The target is an anti-sigma factor antagonist from Catellatospora.

Target sequence: MAVADDRVTHTTVVHGDVCRVELVGDIDMAVTEDLAGWLTTAIDTTGCRLLELDLSQTLFLDSTGITALLRVRQYADGRGVGFKCVDPAPFVRRIFDVTGVTPYLT

Starting nanobody, numbered sequentially like the target: EVQLQASGGGFVQPGGSLRLSCAASGATFSNALMGWFRQAPGKEREFVSAIVSGRPTQHYYADSVKGRFTISRDNSKNTVYLQMNSLRAEDTATYYCAWNPKGTLNPDDAYWGQGTQVTVSS

A model of the two together, with the target as the first chain:
Amino acid sequence: MAVADDRVTHTTVVHGDVCRVELVGDIDMAVTEDLAGWLTTAIDTTGCRLLELDLSQTLFLDSTGITALLRVRQYADGRGVGFKCVDPAPFVRRIFDVTGVTPYLT
Amino acid sequence: EVQLQASGGGFVQPGGSLRLSCAASGATFSNALMGWFRQAPGKEREFVSAIVSGRPTQHYYADSVKGRFTISRDNSKNTVYLQMNSLRAEDTATYYCAWNPKGTLNPDDAYWGQGTQVTVSS
Repeated sequence: MAVADDRVTHTTVVHGDVCRVELVGDIDMAVTEDLAGWLTTAIDTTGCRLLELDLSQTLFLDSTGITALLRVRQYADGRGVGFKCVDPAPFVRRIFDVTGVTPYLT
Repeated sequence: EVQLQASGGGFVQPGGSLRLSCAASGATFSNALMGWFRQAPGKEREFVSAIVSGRPTQHYYADSVKGRFTISRDNSKNTVYLQMNSLRAEDTATYYCAWNPKGTLNPDDAYWGQGTQVTVSS
């Protein structure tokens, strides 16, 4: 039973050397620093070669959230770990496309 | 001295449930990982589930058990629990409690309890 942020919950699933973090909730300024911490901690805890962030249940992402995801990408790169977002909902996918981060986050 | 006491194993039919407990003494949970691994005869020990103390506490599951098993912890009792639902024959194994002061899943850094047997009859 997780003690989680009021608006976002997450669970990490391990399959071989792939680690997938499943989020339920929206990513905005209120959770951005917590999100980065969850993801970087998952990298360190699991020792995975690829960290996937499942965004299928995230309907909103703002610019602060994009910045945090890019910081996680840099953290992962420094450790030889791949990082990508998987299954973004249509609105989030559009935001990735128009901001130009799709090749770095997917 | 870190001591880990695992209990709660037994025999159960497919689809059944069991709850494992692991009580720890001499261990601190701050920045540490507590979790469960399992080993079936002739196979390597494999990760099942883990919980890491933090803000918030983080939960980890092997893909093969996600949605069926739930890990939880009672900090006041230094005890971690694994609720195992919808059990299948492939869940048959000896289940080991682990404590890792480095907060990782690396088994080489972990302290291990004695195993508890879970047998799911087919």

All structures and effects described here are computed, and none rests on a binding measurement.

## Trial 1

The binder receives Thr57Pro + Thr104Ser. Thr57, in CDR2, has no stable target contact, while Thr104, in CDR3, rests against target Thr45. The pair is expected to help, and becomes the current lead. Pro57 grazes target His10, and Ser104 keeps the Thr45 contact. Proline may stiffen the loop, but neither mutation can be credited separately.

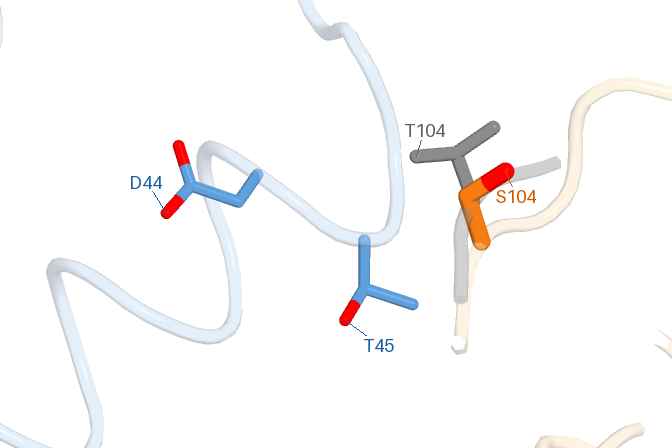
Thr104Ser beside target Asp44 and Thr45, with the old side chain gray, the new one orange and target residues blue. Here and below, any dashes link polar atoms that lie close in one sampled model; the text goes by what most predictions agree on, which may be fewer bonds.

## Trial 2

In Leu33Tyr + Gln58Leu, CDR1's Leu33 only brushes target Thr45. CDR2's Gln58 contacts target His10, Trp38 and Thr41 and hydrogen-bonds to the Trp38 backbone. The combination is predicted to be severely damaging and is dropped. No reliable binding mode emerges, leaving it unclear which mutation is responsible.

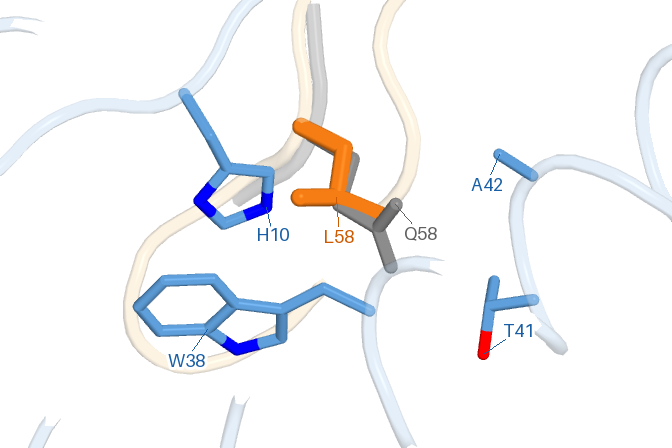
Gln58Leu, overlaid on the earlier pose, with target His10, Trp38, Thr41 and Ala42.

## Trial 3

Ala32Ser + Ser104Asn changes a CDR1 alanine with no persistent target contact and the serine lying against target Thr45. It is computed to be strongly unfavorable, so the current lead stays. Ser32 still makes no lasting contact and Asn104 still meets Thr45, so the contacts offer no explanation.

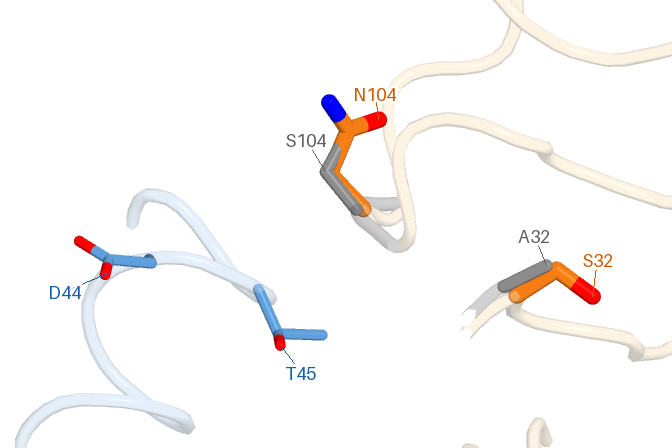
Ser104Asn and Ala32Ser, with target Asp44 and Thr45.

## Trial 4

Gly103Pro + Ser104Gly alters two CDR3 neighbors: Gly103 hydrogen-bonds through its backbone to target Thr45, and Ser104 leans on the same residue. The pair is predicted to destabilize the complex greatly and is discarded. The binder cannot be placed with confidence. Proline restricts the backbone and lacks an amide hydrogen, while glycine adds flexibility, so either could disturb this turn.

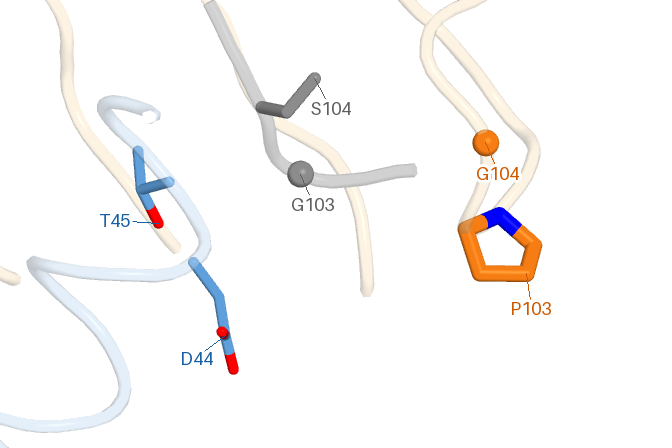
Gly103Pro and Ser104Gly, overlaid on the earlier pose, with target Asp44 and Thr45.

## Trial 5

Pro56Gly removes a CDR2 ring that sits against target Trp38. The mutation is predicted to be advantageous and joins the current lead. Gly56 has no consistent target contact, so any gain is probably indirect, perhaps from letting the loop relax next to Pro57.

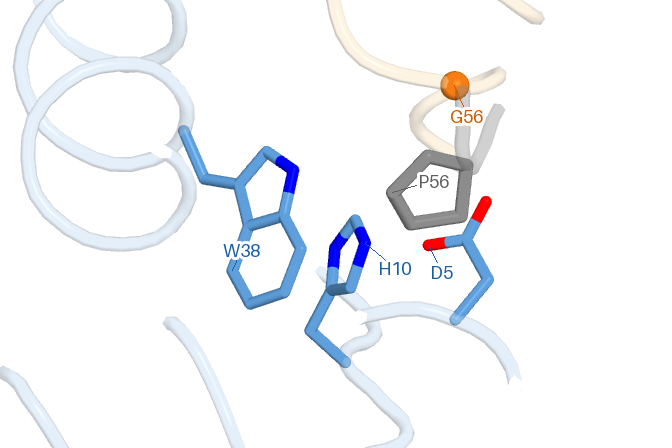
Pro56Gly with target Asp5, His10 and Trp38.

## Trial 6

Gln58Tyr replaces the glutamine that touches target His10, Trp38 and Thr41 and bonds to the Trp38 backbone. This is expected to hurt badly and is not kept. Tyr58 reaches the same residues without the hydrogen bond. Besides that loss, a rigid ring may fit poorly between the target's strand and helix.

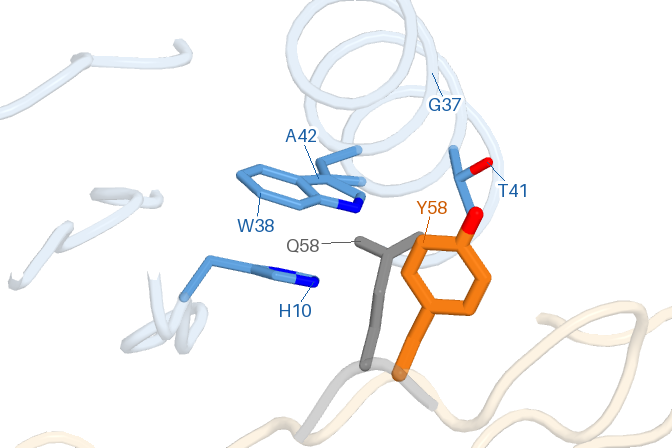
Gln58Tyr with target His10, Gly37, Trp38, Thr41 and Ala42.

## Trial 7

Ser104Asn now comes alone, at the serine adjoining target Thr45. It is predicted to be deleterious, and serine stays. Asn104 preserves the contact, so the cause is not evident, though the turn may prefer a smaller side chain. The larger loss in trial 3 hints that Ala32Ser also carried a cost, although the lead has since changed.

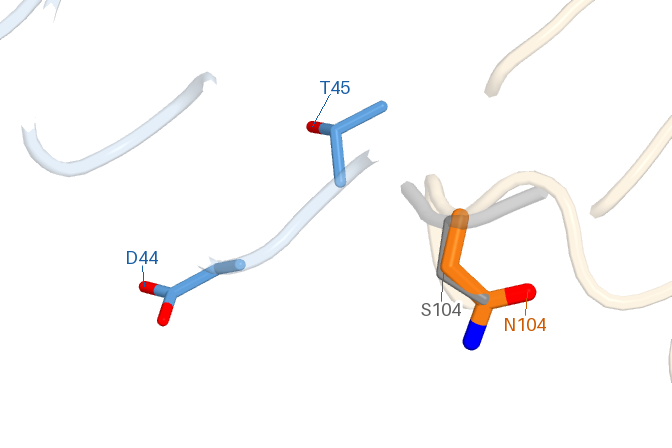
Ser104Asn with target Asp44 and Thr45.

## Trial 8

Leu33Asn puts a polar amide where leucine lightly touches target Thr45. The computed effect is highly unfavorable, and the mutation is set aside. No dependable pose is found. Such a faint contact hardly accounts for this, suggesting that Leu33 supports the binder's own loops.

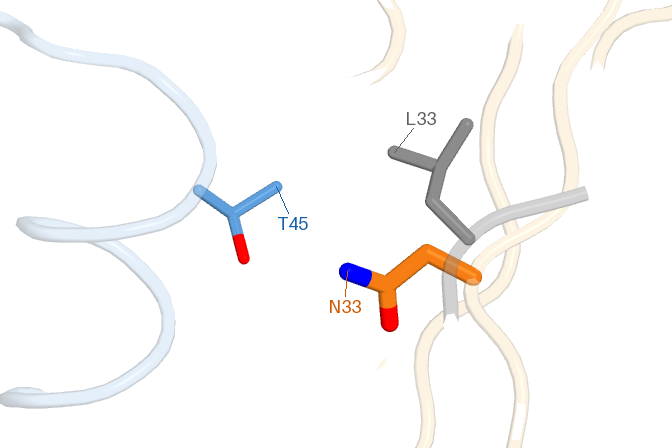
Leu33Asn, overlaid on the earlier pose, with target Thr45.

## Trial 9

Arg55Lys + Gln58Leu changes CDR2's Arg55, which forms a salt bridge with target Asp34, and Gln58, which contacts target His10, Trp38 and Thr41. The pair is expected to hurt, leaving the current lead in place. Lys55 keeps the salt bridge and also presses against Asp34. Leu58 retains glutamine's neighbors but cannot make its hydrogen bond to Trp38, a possible cost that is not separable from the lysine's effect.

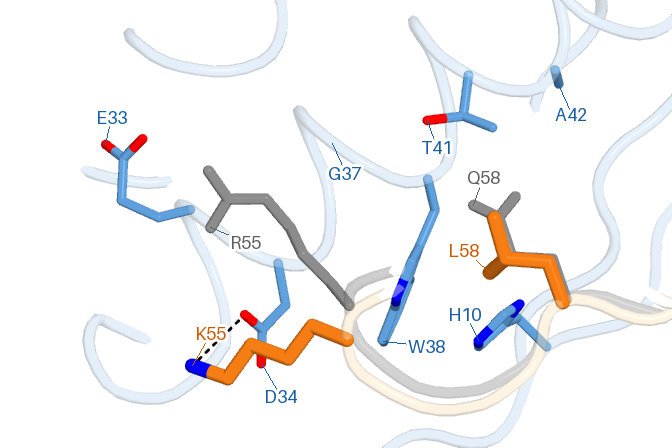
Gln58Leu and Arg55Lys with target His10, Glu33, Asp34, Gly37, Trp38, Thr41 and Ala42.

## Trial 10

Leu33Gly removes the side chain that skims target Thr45. It is predicted to be very damaging and goes no further. Again the pose is uncertain. Together with the asparagine and tyrosine variants, this suggests that leucine's size and hydrophobicity matter for packing within the binder.

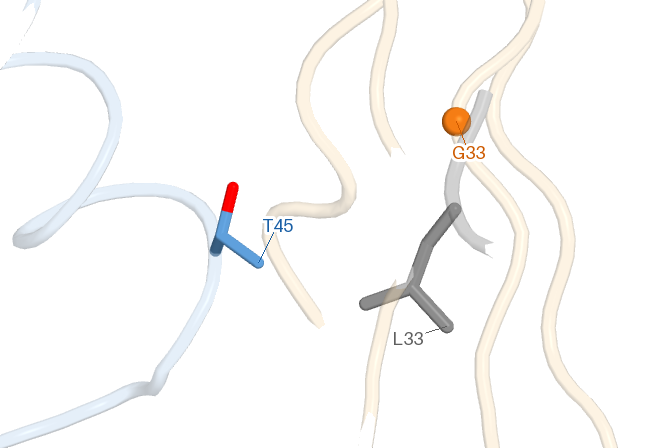
Leu33Gly with target Thr45.

## Trial 11

Arg55Tyr exchanges the salt-bridge partner of target Asp34 for an aromatic residue. The mutation is predicted to stabilize the complex and is carried forward. Tyr55 lies against target Gly37, and its backbone hydrogen-bonds to target Trp38, while binder Gln58 loses its own bond to Trp38. Glycine leaves the helix surface open, and covering it with a flat ring plausibly outweighs an exposed salt bridge.

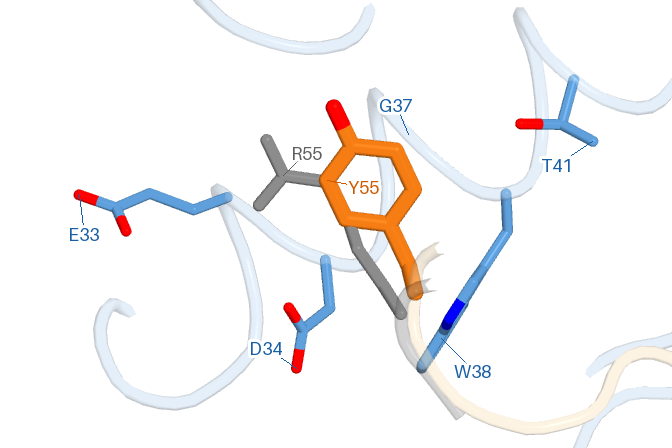
Arg55Tyr with target Glu33, Asp34, Gly37, Trp38 and Thr41.

## Trial 12

Leu33Asn + Ser104Tyr changes two neighbors of target Thr45, the leucine touching it faintly and the serine more firmly. The pair is predicted to be strongly deleterious and is rejected.

The pose shifts. Asn33 meets Thr45, while Tyr104 contacts target Asp44 and Arg79 and hydrogen-bonds to the latter. Binder Phe47 gains target Thr46, and binder Val52 gains target Thr41 and Thr45. However, binder Tyr55 loses its bond to target Trp38, and binder Gln58 leaves His10 and Trp38. The new contacts apparently fail to compensate, and Leu33Asn was already costly alone.

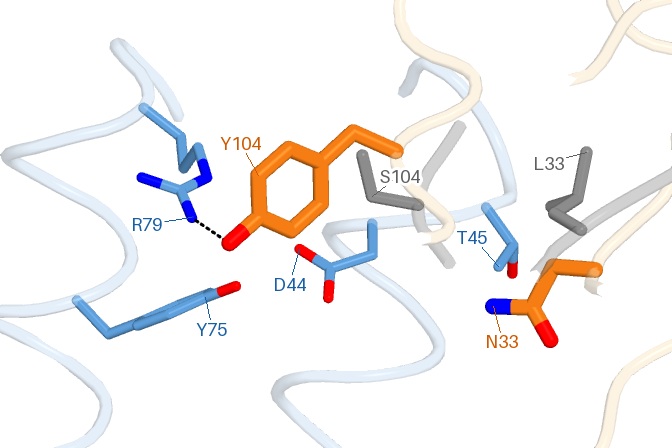
Ser104Tyr and Leu33Asn with target Asp44, Thr45, Tyr75 and Arg79, the old binder overlaid on the new pose.

## Trial 13

Val52Asn alters a CDR2 valine in light contact with target Thr41 and Thr45. It is computed to be unfavorable, so valine remains. Asn52 grazes only Thr41. In the binder, Tyr55 loses its Trp38 bond and Leu105 its packing on Thr45, although Gln58 bonds to Trp38 again, Tyr60 bonds to Thr45 and Leu33 moves closer to it. A small hydrophobic residue may seat the loops better against this helix.

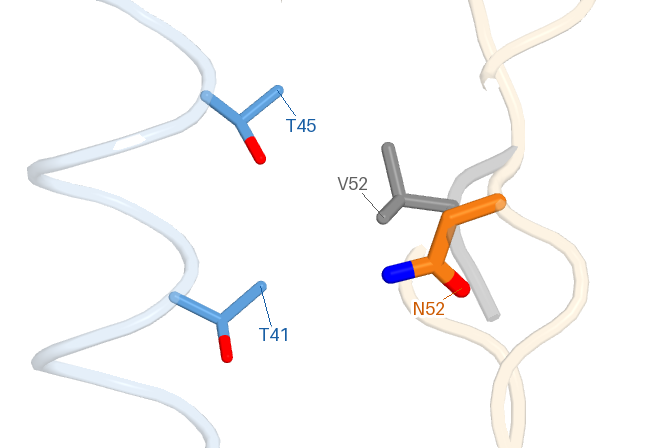
Val52Asn with target Thr41 and Thr45.

## Trial 14

In Gln58Asn + Leu105Gln, Gln58 starts against target His10, Trp38 and Thr41. CDR3's Leu105 covers target Thr45 and Thr46 and shares a backbone hydrogen bond with Thr45. The pair is expected to hurt severely and is not adopted. No trustworthy pose results. Shorter reach at 58, lost hydrophobicity at 105, or both could be responsible.

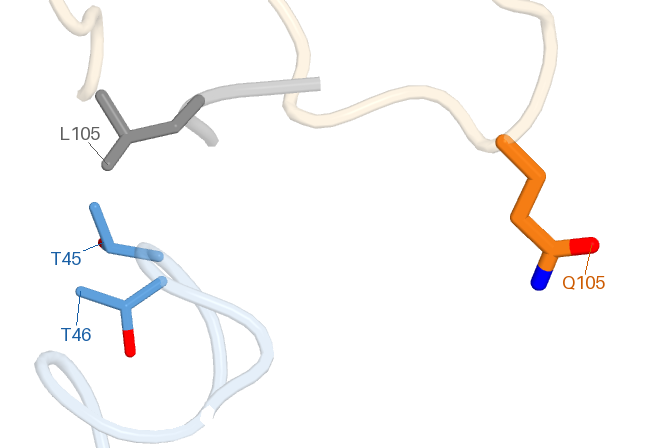
Leu105Gln, overlaid on the earlier pose, with target Thr45 and Thr46.

## Trial 15

Tyr55Met + Pro57Ser replaces the tyrosine that covers target Gly37 and bonds to Trp38, and the proline that brushes target His10. The change is predicted to destabilize the complex, and the current lead stands. Met55 contacts target Asp34 and Gly37, and Ser57 still brushes His10. The Trp38 bond passes from binder position 55 to Gln58, and binder Leu105 stops packing against Thr45. Losing either ring could loosen CDR2.

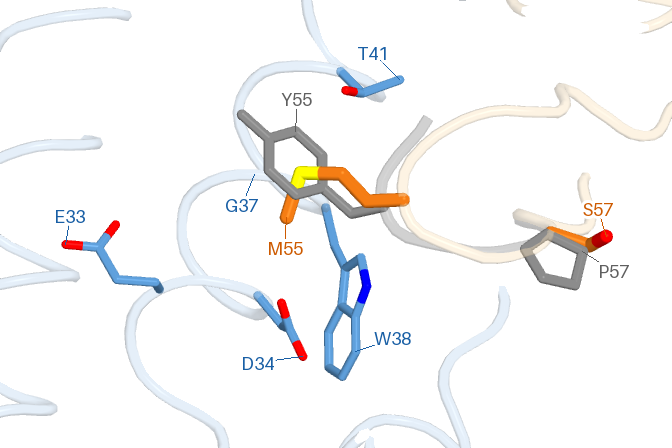
Tyr55Met and Pro57Ser with target Glu33, Asp34, Gly37, Trp38 and Thr41.

## Trial 16

Tyr55Lys puts a positive charge in place of the residue engaging target Gly37 and Trp38. It is predicted to be damaging, so tyrosine is retained. Lys55 merely grazes target Met1, with no salt bridge to Asp34, while binder Gln58 recovers its Trp38 bond. This supports the inference that an aromatic face suits the site better than a flexible charged chain.

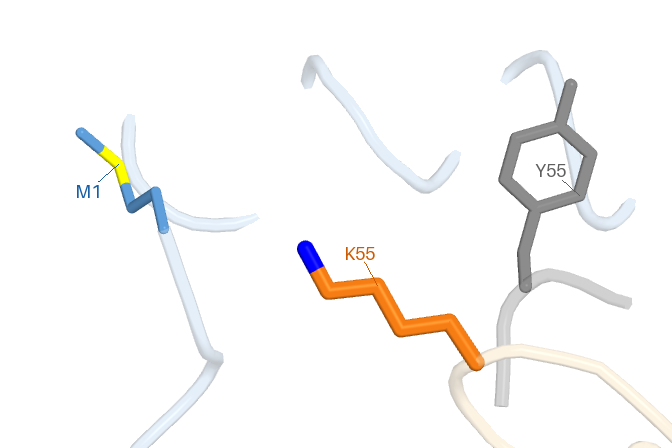
Tyr55Lys with target Met1, the old binder overlaid on the new pose.

## Trial 17

Leu105Ile swaps isomers at the residue covering target Thr45 and Thr46 and bonded to the Thr45 backbone. The mutation is predicted to be neutral, and the current lead keeps leucine. Ile105 preserves these interactions, while binder Ser104 loses its Thr45 contact and binder Gln58 regains its Trp38 bond. Either branched hydrophobic side chain seems to fit.

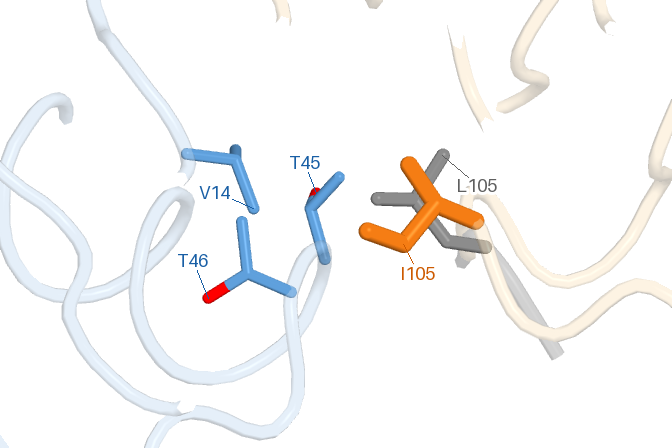
Leu105Ile with target Val14, Thr45 and Thr46.

## Final design and target preferences

The best design comes from trial 11 and carries Arg55Tyr + Pro56Gly + Thr57Pro + Thr104Ser. It is predicted to be far more favorable than the start, with a confidently modelled interface.

Final sequence: EVQLQASGGGFVQPGGSLRLSCAASGATFSNALMGWFRQAPGKEREFVSAIVSGYGPQHYYADSVKGRFTISRDNSKNTVYLQMNSLRAEDTATYYCAWNPKGSLNPDDAYWGQGTQVTVSS

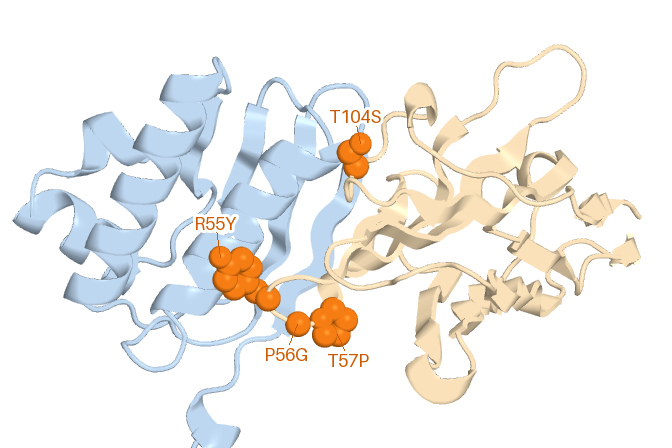
The final complex, with the target pale blue, the binder pale orange and side chains that differ from the start as orange spheres.

The predictions favor a binder that engages both a strand edge and the adjacent helix. Along the strand, binder His59, Tyr61 and Asp63 pair their backbones with target Thr12 and Val14. Binder Phe47 contacts Val14, Lys66 forms a salt bridge with target Glu22, and Tyr60 spans target Thr12, Ala42, Thr45 and Thr46. These binder positions were never varied, so their ideal side chains are unknown.

Along the helix, the predictions favor tyrosine at binder position 55 over target Gly37, followed by glycine, proline and Gln58, which reaches target His10, Trp38 and Thr41. Near target Thr45 and Thr46, they favor keeping the binder's backbone-bonding Gly103, a small Ser104, and leucine or isoleucine at 105. Binder Leu33 and Val52 are best left in place despite their faint contacts.

The predictions argue against asparagine at 33, 52 or 104, glycine at 33, tyrosine at 58, and a positive charge in place of Tyr55.